A Computed Series of Edits to a Minibinder for the Trichuris F-ATPase Delta Subunit

The target was the F-ATPase delta subunit from Trichuris, possibly a single domain of it. All structures and binding outcomes given here were computed, and none was measured.

Target sequence: MLPNMLKCGIQRIGWLSSSVRQFATGEVADKICLTFASSSKVFYKQEDVQQVNVPTIDGEVGIYPTHVPLIGVLKPGVVTVTGVDNDVKKFFVSSGSLAINEDSSVQLLAEEACTVEELDLQQCELGLEKAKSETAAGDEKAQAENAIALEVYEALVKACHEAA
Starting binder sequence: SEEKEKIELRRKLISIIILFAQGYKNPKSDEEKFKKFMVRFVKVIFSDDPEKAEELLKEIENMDKEELLKLFEKLKESL

The first variant carried two edits in binder helix 1, L19M and A21W. In the starting design, Leu19 only grazed the target's Glu112, while Ala21 packed against Leu156 and its backbone hydrogen-bonded with the backbone of Asp120. It seems that L19M and A21W, placed together in the starting design, were highly unfavorable to predicted binding. The model no longer placed the binder confidently on the target, so no new contacts could be read. Tryptophan is far larger than alanine and may not have fitted, but the pair was not separated. The starting design remained the running best.

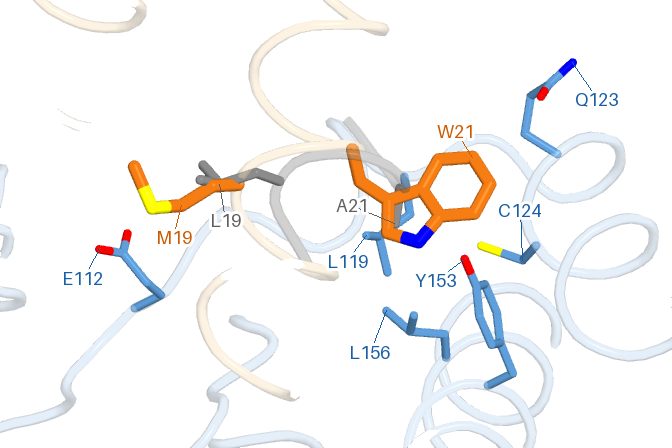
Close-up of L19M and A21W, with the old side chains in gray, the new ones in orange and the target's Glu112, Leu119, Gln123, Cys124, Tyr153 and Leu156 in blue. Throughout, dashed lines are the polar contacts of just the one model drawn; the text counts only contacts that most of the models share.

The next variant combined I18V in helix 1 with R40H in helix 2. Ile18 packed on the target's Phe92, Ser94 and Glu112, and Arg40 formed a salt bridge with Glu112. Under the I18V and R40H variant, interaction with the target was predicted to be strongly favoured, and both edits were carried forward. Val18 kept all three of its neighbours. His40 exchanged the salt bridge for a hydrogen bond to Glu112 and packing on Glu112 and Ser40. Elsewhere, binder Ser15 now packed on Glu112, the Gly23 backbone hydrogen-bonded with that of Glu118, and Lys76 hydrogen-bonded to Gln123. These added contacts may account for the gain, though not for each edit's share.

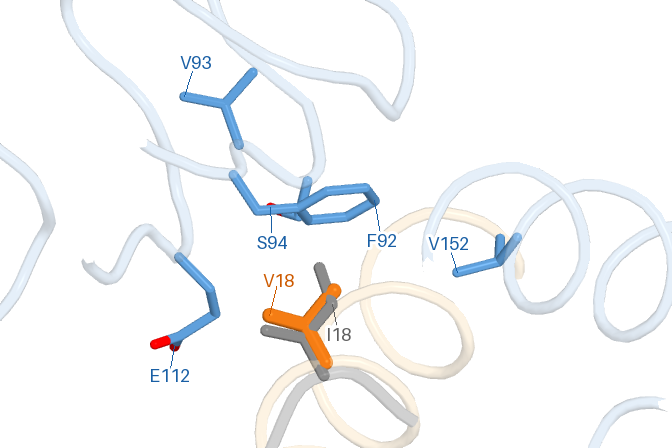
Close-up of I18V, with the target's Phe92, Val93, Ser94, Glu112 and Val152 drawn.

L19F and A21S were then made together in helix 1. Leu19 now packed on the target's Glu112, and Ala21 still paired with the Asp120 backbone and packed on Leu156. Provided L19F and A21S were both present, the binder's hold on the target was expected to loosen greatly. Confidence in the docked arrangement was lost again, and the running best stayed as it was. Phenylalanine is bulkier than leucine and serine more polar than alanine; either could have disturbed the fit, and this variant could not say which.

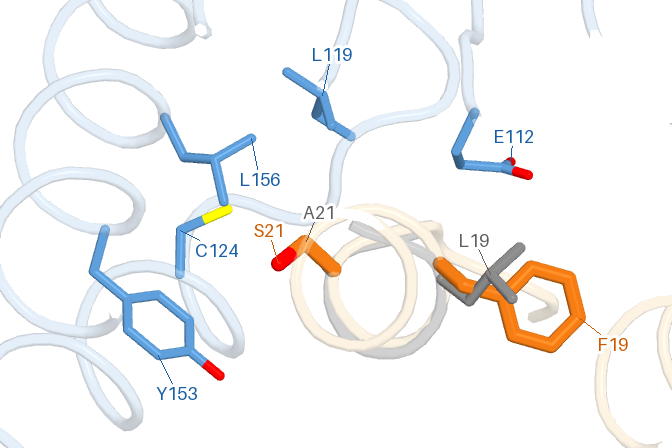
Close-up of L19F and A21S, with the target's Glu112, Leu119, Cys124, Tyr153 and Leu156 drawn.

Another variant paired Q22M, in helix 1, with L79M, at the binder's C-terminal end. Gln22 packed on the target's Cys114, whereas Leu79 had no steady contact. The predicted interface with Q22M and L79M was likely better than that of the running best, and this variant replaced it. Met22 still packed on Cys114, and Met79 still touched nothing steadily. Ser15 gained a hydrogen bond to Glu111, and Tyr24 came to pack on Asp120 and Gln123, while the Gly23 backbone bond to Glu118 disappeared. A less polar side chain plausibly suits the neighbourhood of Cys114, although the two edits were never tested apart.

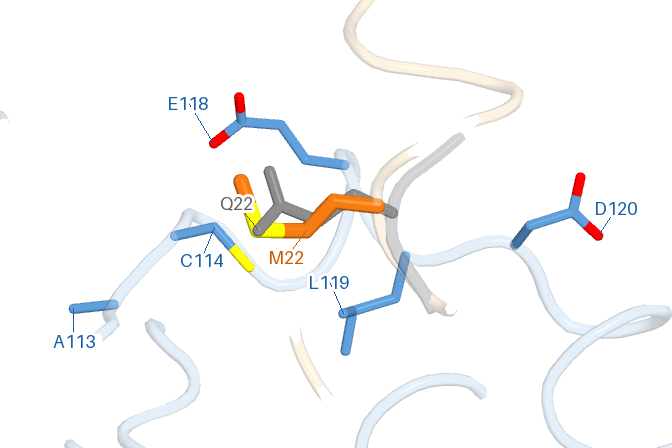
Close-up of Q22M, with the target's Ala113, Cys114, Glu118, Leu119 and Asp120 drawn.

S15R in helix 1 was next combined with K76F in helix 4. Ser15 hydrogen-bonded to the target's Glu111 and packed on Glu112; Lys76 hydrogen-bonded to Gln123. It seems that S15R and K76F together were inconsequential for predicted binding, and neither was kept. Arg15 formed a salt bridge with Glu112 and a hydrogen bond to Ser39, while Phe76 packed on Leu126, Gly127 and Lys130. Against this, Arg10 lost its salt bridge with Glu151, Tyr24 its packing on Gln123, and His40 its packing on Ser40. The gains and losses may simply have offset one another.

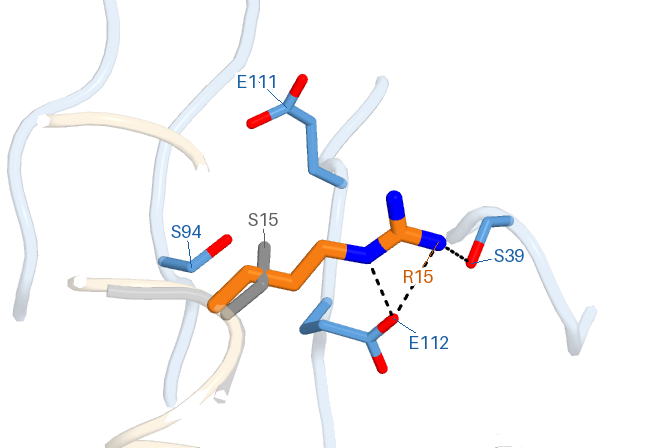
Close-up of S15R from the variant that also carried K76F, with the target's Ser39, Ser94, Glu111 and Glu112 drawn.

S15R was then tried alone, again replacing a serine that hydrogen-bonded to the target's Glu111 and packed on Glu112. Under the S15R variant, interaction with the target was predicted to be essentially unaffected, and the running best stood. Arg15 packed on both glutamates, formed a salt bridge with Glu112 and hydrogen-bonded to Ser39. Its positive charge suits an acidic patch, but that apparently did no more than make up for the lost serine contact.

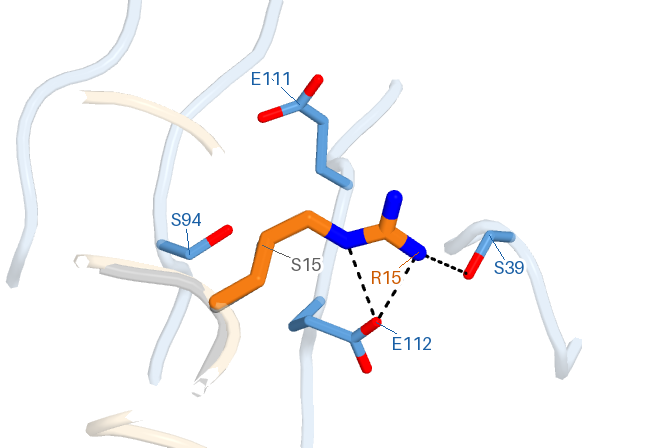
Close-up of S15R as a single edit, with the target's Ser39, Ser94, Glu111 and Glu112 drawn.

The following variant joined S15A and Y24F, both in helix 1. Ser15 had the contacts just described, and Tyr24 packed on the target's Asp120 and Gln123. Provided S15A and Y24F were present, the binder's hold on the target was expected to loosen, so both were dropped. Ala15 still packed on Glu111 and Glu112 but could not hydrogen-bond through its side chain. Phe24 kept Gln123 and lost Asp120. Each edit removed a hydroxyl group beside acidic residues, a plausible cause of the decline, with the two contributions unresolved.

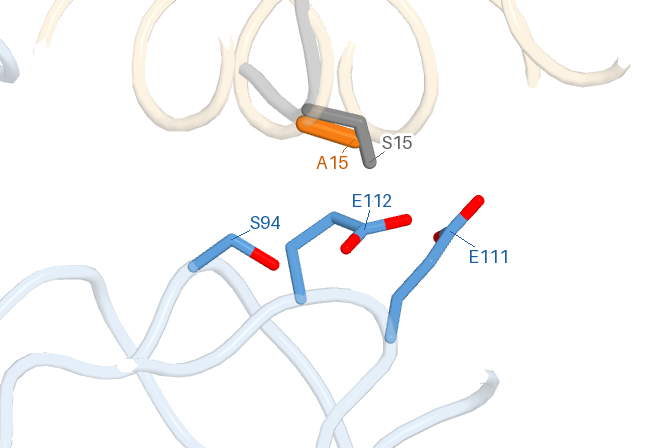
Close-up of S15A, with the target's Ser94, Glu111 and Glu112 drawn.

L13F and K25H came next, also in helix 1. Leu13 packed on the target's Glu145 and Ile148, and Lys25 packed on Glu118 and Asp120. The predicted interface with L13F and K25H was likely far worse than that of the running best, which was retained. Phe13 kept its neighbours and added Ala149. His25 left the two acidic residues and instead packed on and hydrogen-bonded to Gln123. Ser15 lost its bond to Glu111, and Tyr24 lost both its contacts. Giving up a positively charged lysine beside two acids may have been costly, but L13F could also have contributed.

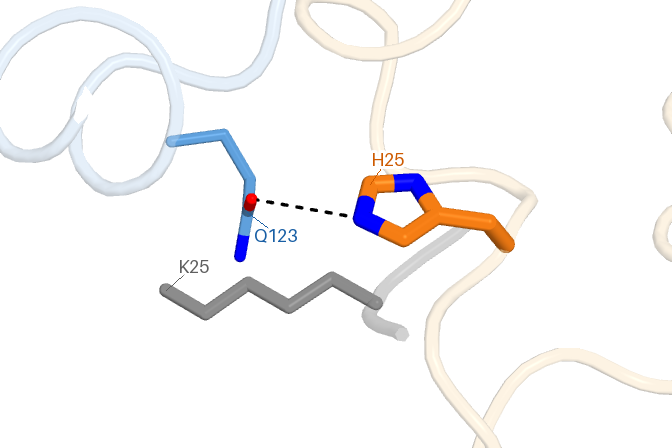
Close-up of K25H, with the old binder laid onto the new pose and the target's Gln123 drawn.

L13F returned in the next variant, this time with A21S. Leu13 packed on the target's Glu145 and Ile148, and Ala21 packed on Leu156 while its backbone bonded with that of Asp120. It seems that L13F and A21S, placed together in the running best, were unfavorable to predicted binding, and neither was retained. Phe13 again reached Ala149, and Ser21 kept both of the old contacts. The Gly23 backbone bond to Glu118 reappeared, but Arg11 lost its salt bridge with Glu111, Ser15 its hydrogen bond to Glu111, and Tyr24 its packing on Asp120. Those losses fit the result without showing which edit caused them.

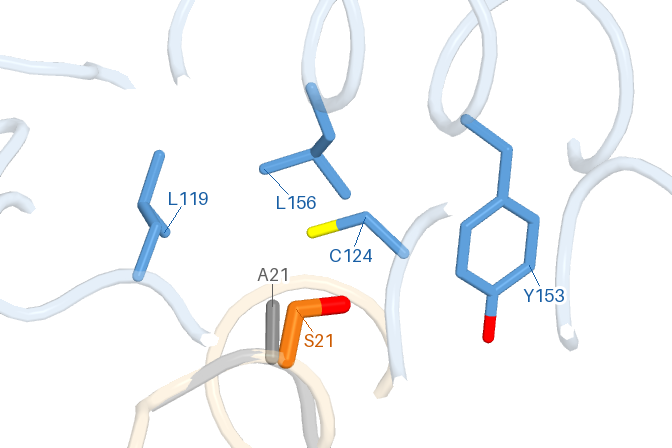
Close-up of A21S, with the target's Leu119, Cys124, Tyr153 and Leu156 drawn.

Y24K was a single edit near the end of helix 1, where Tyr24 packed on the target's Asp120 and Gln123. Under the Y24K variant, interaction with the target was predicted to be disfavoured, and tyrosine was kept. Lys24 only skimmed the same two residues. Its charge could in principle suit Asp120, but it lacks the broad aromatic surface of tyrosine, which may have mattered more here.

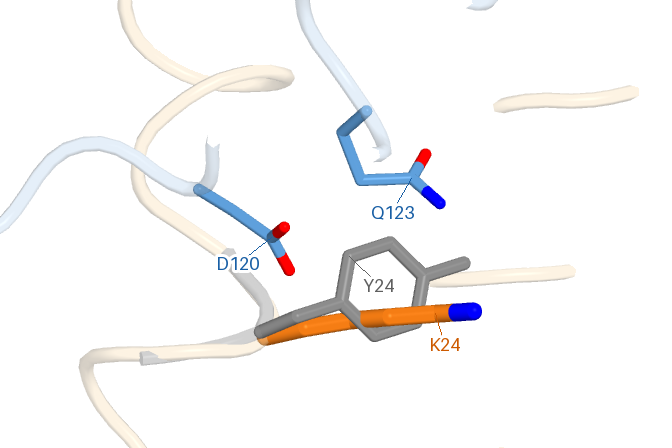
Close-up of Y24K made in the tyrosine-bearing running best, with the target's Asp120 and Gln123 drawn.

N26K, also near the end of helix 1, replaced an asparagine that lay just within reach of the target's Glu118. Provided N26K was present, the binder's hold on the target was expected to stay about the same, and the edit was not adopted. Lys26 did form a salt bridge with Glu118. An added charge pair at this position apparently brought little net benefit.

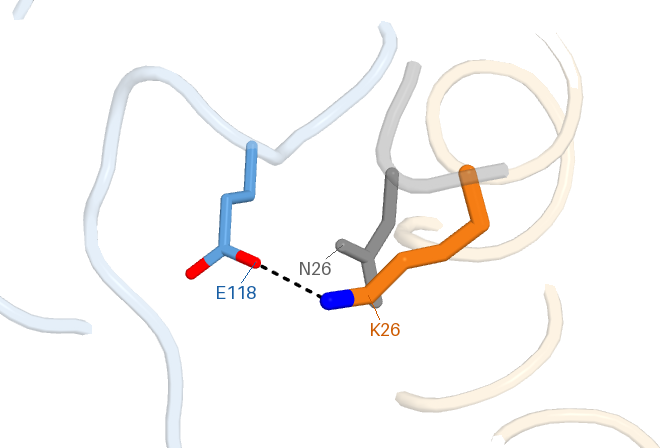
Close-up of N26K, with the target's Glu118 drawn.

H40R restored the starting residue in helix 2. His40 packed on the target's Ser40 and Glu112 and hydrogen-bonded to Glu112. The predicted interface with H40R was likely worse than that of the running best, so histidine stayed. Arg40 regained the salt bridge with Glu112 and hydrogen-bonded to Ser39, but lost the packing. This variant isolated position 40, and suggested that close packing there was worth more than a full opposite charge.

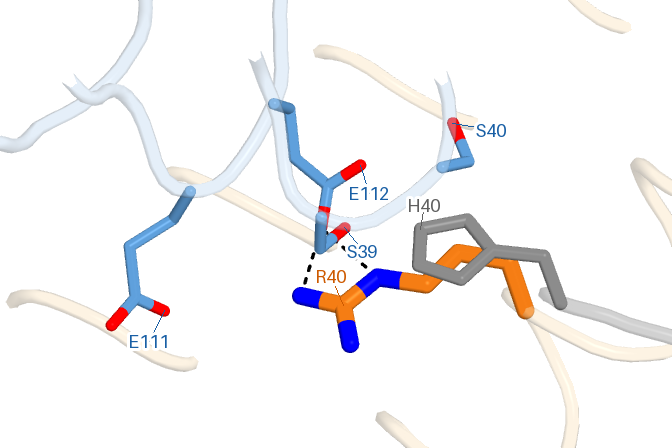
Close-up of H40R, with the target's Ser39, Ser40, Glu111 and Glu112 drawn.

S15E, a single edit, returned to the serine that hydrogen-bonded to the target's Glu111 and packed on Glu112. It seems that S15E, when placed in the running best, was highly unfavorable to predicted binding, and it was rejected. Glu15 still packed on Glu112, but it put a negative charge close to both target glutamates. Repulsion between like charges is the likely reason.

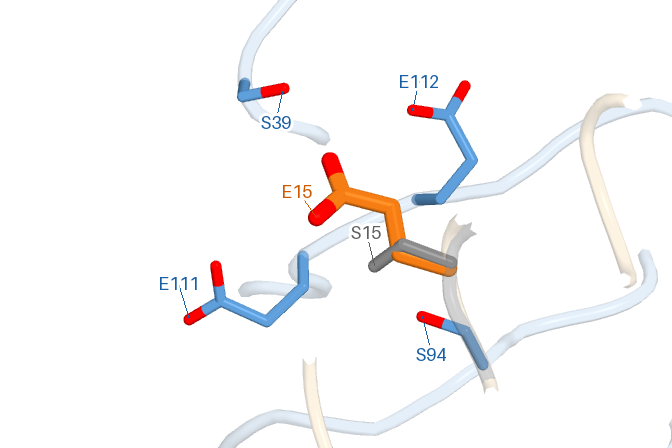
Close-up of S15E, with the target's Ser39, Ser94, Glu111 and Glu112 drawn.

L19V and K25W were next made together in helix 1. Leu19 packed on the target's Glu112, and Lys25 on Glu118 and Asp120. Under the L19V and K25W variant, interaction with the target was predicted to be strongly disfavoured, and the running best was unchanged. Val19 kept its contact, while Trp25 merely brushed Asp120. Tyr24 gained a hydrogen bond to Glu118 but lost Asp120 and Gln123, and Ser15 lost its packing on Glu112. Tryptophan cannot replace lysine's positive charge beside the acids, which may explain much of the fall, though L19V was not tested alone.

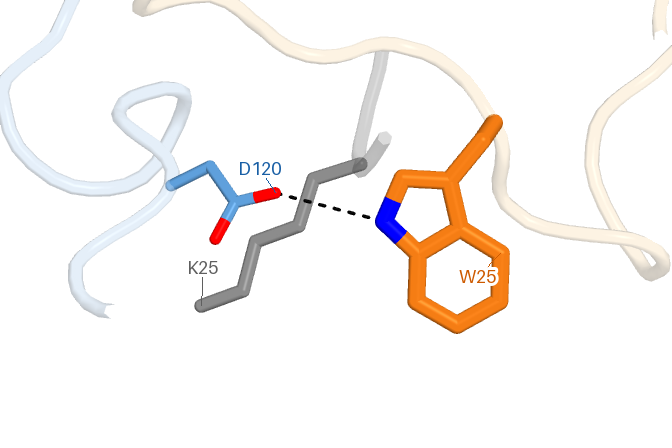
Close-up of K25W, with the old binder laid onto the new pose and the target's Asp120 drawn.

S15D in helix 1 was then paired with K76V in helix 4. Ser15 had its usual contacts with the target's Glu111 and Glu112, and Lys76 hydrogen-bonded to Gln123. Provided S15D and K76V were present, the binder's hold on the target was expected to loosen, and both were set aside. Asp15 hydrogen-bonded to Ser94 but placed another negative charge near the two glutamates, and Val76 made no steady contact. Arg11 and Val18 also lost packing on Glu111 and Glu112, respectively. Like-charge repulsion probably contributed, as might the loss of Lys76.

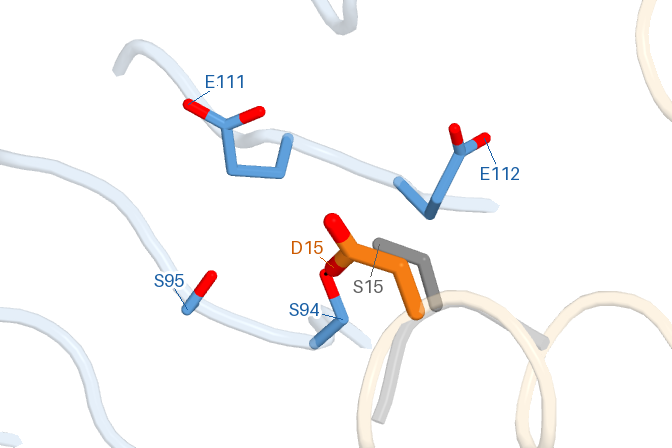
Close-up of S15D, with the target's Ser94, Ser95, Glu111 and Glu112 drawn.

P27A changed a residue at the end of helix 1 that had no steady contact with the target. The predicted interface with P27A was likely better than that of the running best, and the edit was carried forward. Ala27 made no steady contact either, and Tyr24 even lost its packing on Asp120. The contacts therefore do not explain the gain. Alanine is generally easier to accommodate in a helix than proline, so an effect on the binder's own shape is possible.

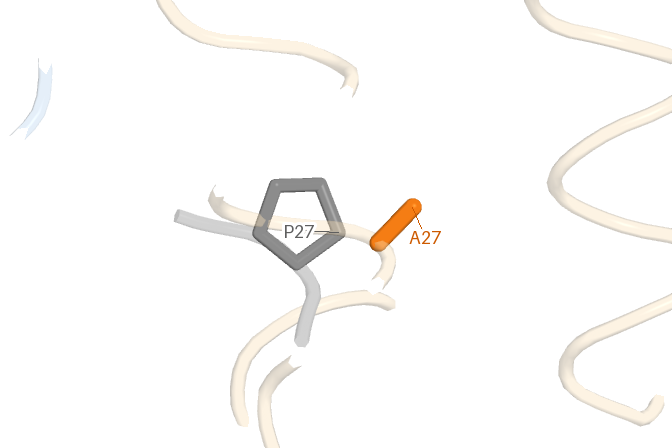
Close-up of P27A, where no target residue is close enough to be drawn.

R11K and Y24K were combined in helix 1 of this updated design. Arg11 packed on the target's Glu111 and formed a salt bridge with it, and Tyr24 packed on Gln123. It seems that R11K and Y24K together were inconsequential for predicted binding, and neither was adopted. Lys11 only skimmed Ser95 and Glu111, but Lys24 packed on both Asp120 and Gln123. The better contact at position 24 may have compensated for the weaker one at position 11.

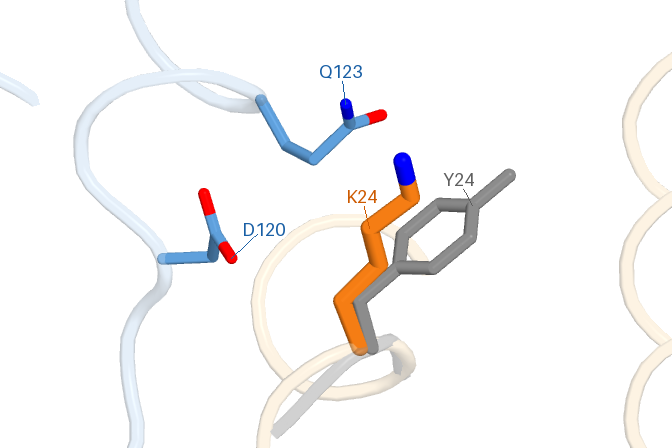
Close-up of Y24K from the variant that also carried R11K, with the target's Asp120 and Gln123 drawn.

The overall best was therefore the design completed by P27A, which also carried I18V, R40H, Q22M and L79M. It was predicted to be far better than the starting design.

Final binder sequence: SEEKEKIELRRKLISIIVLFAMGYKNAKSDEEKFKKFMVHFVKVIFSDDPEKAEELLKEIENMDKEELLKLFEKLKESM

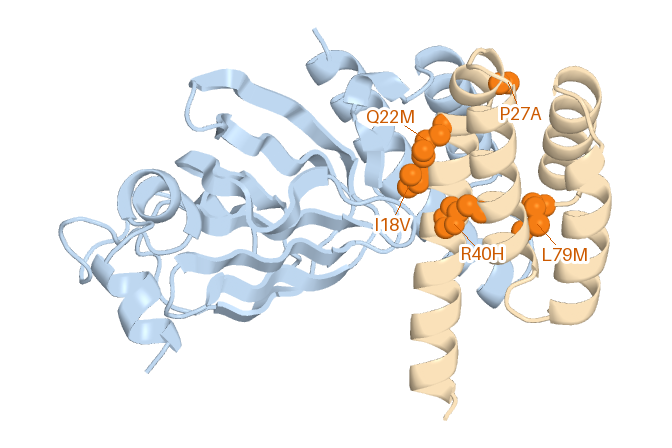
The whole final complex, with the target in pale blue, the binder in pale orange and the side chains that differ from the start shown as orange spheres.

The predictions favored a binder whose first helix carries most of the interface. Leu13, Ile14, Ile17 and Ala21 line the target's nonpolar surface around Ile148, Ala149, Val152, Tyr153 and Leu156, and this row calls for nonpolar side chains of fitting size. Enlarging Leu13 accompanied losses both times, and every change at Leu19 or Ala21 did too, but always alongside another edit. Val18 and Met22 belonged to improved designs, beside Phe92 and Cys114 respectively, without being tested alone.

Around that surface, the target is acidic. Arg10 and Arg11 meet Glu151 and Glu111, and Lys25 sits among Glu118, Leu119 and Asp120; both replacements of Lys25 accompanied large predicted losses. Position 15 should not be acidic: glutamate alone was strongly disfavoured, and aspartate also fared worse in a pair. Serine and arginine there were about equal. Extra positive charge is no guaranteed gain, since N26K formed a salt bridge without a clear benefit.

At position 40, histidine that packs closely was favored over arginine. At position 24, tyrosine was favored over lysine in one background, but lysine was tolerated alongside R11K after P27A, so that preference depends on context. Lys76 offers a hydrogen bond to Gln123, yet its replacement by phenylalanine, together with S15R, cost little. Finally, P27A is a reminder that a residue away from the target can still matter to the prediction.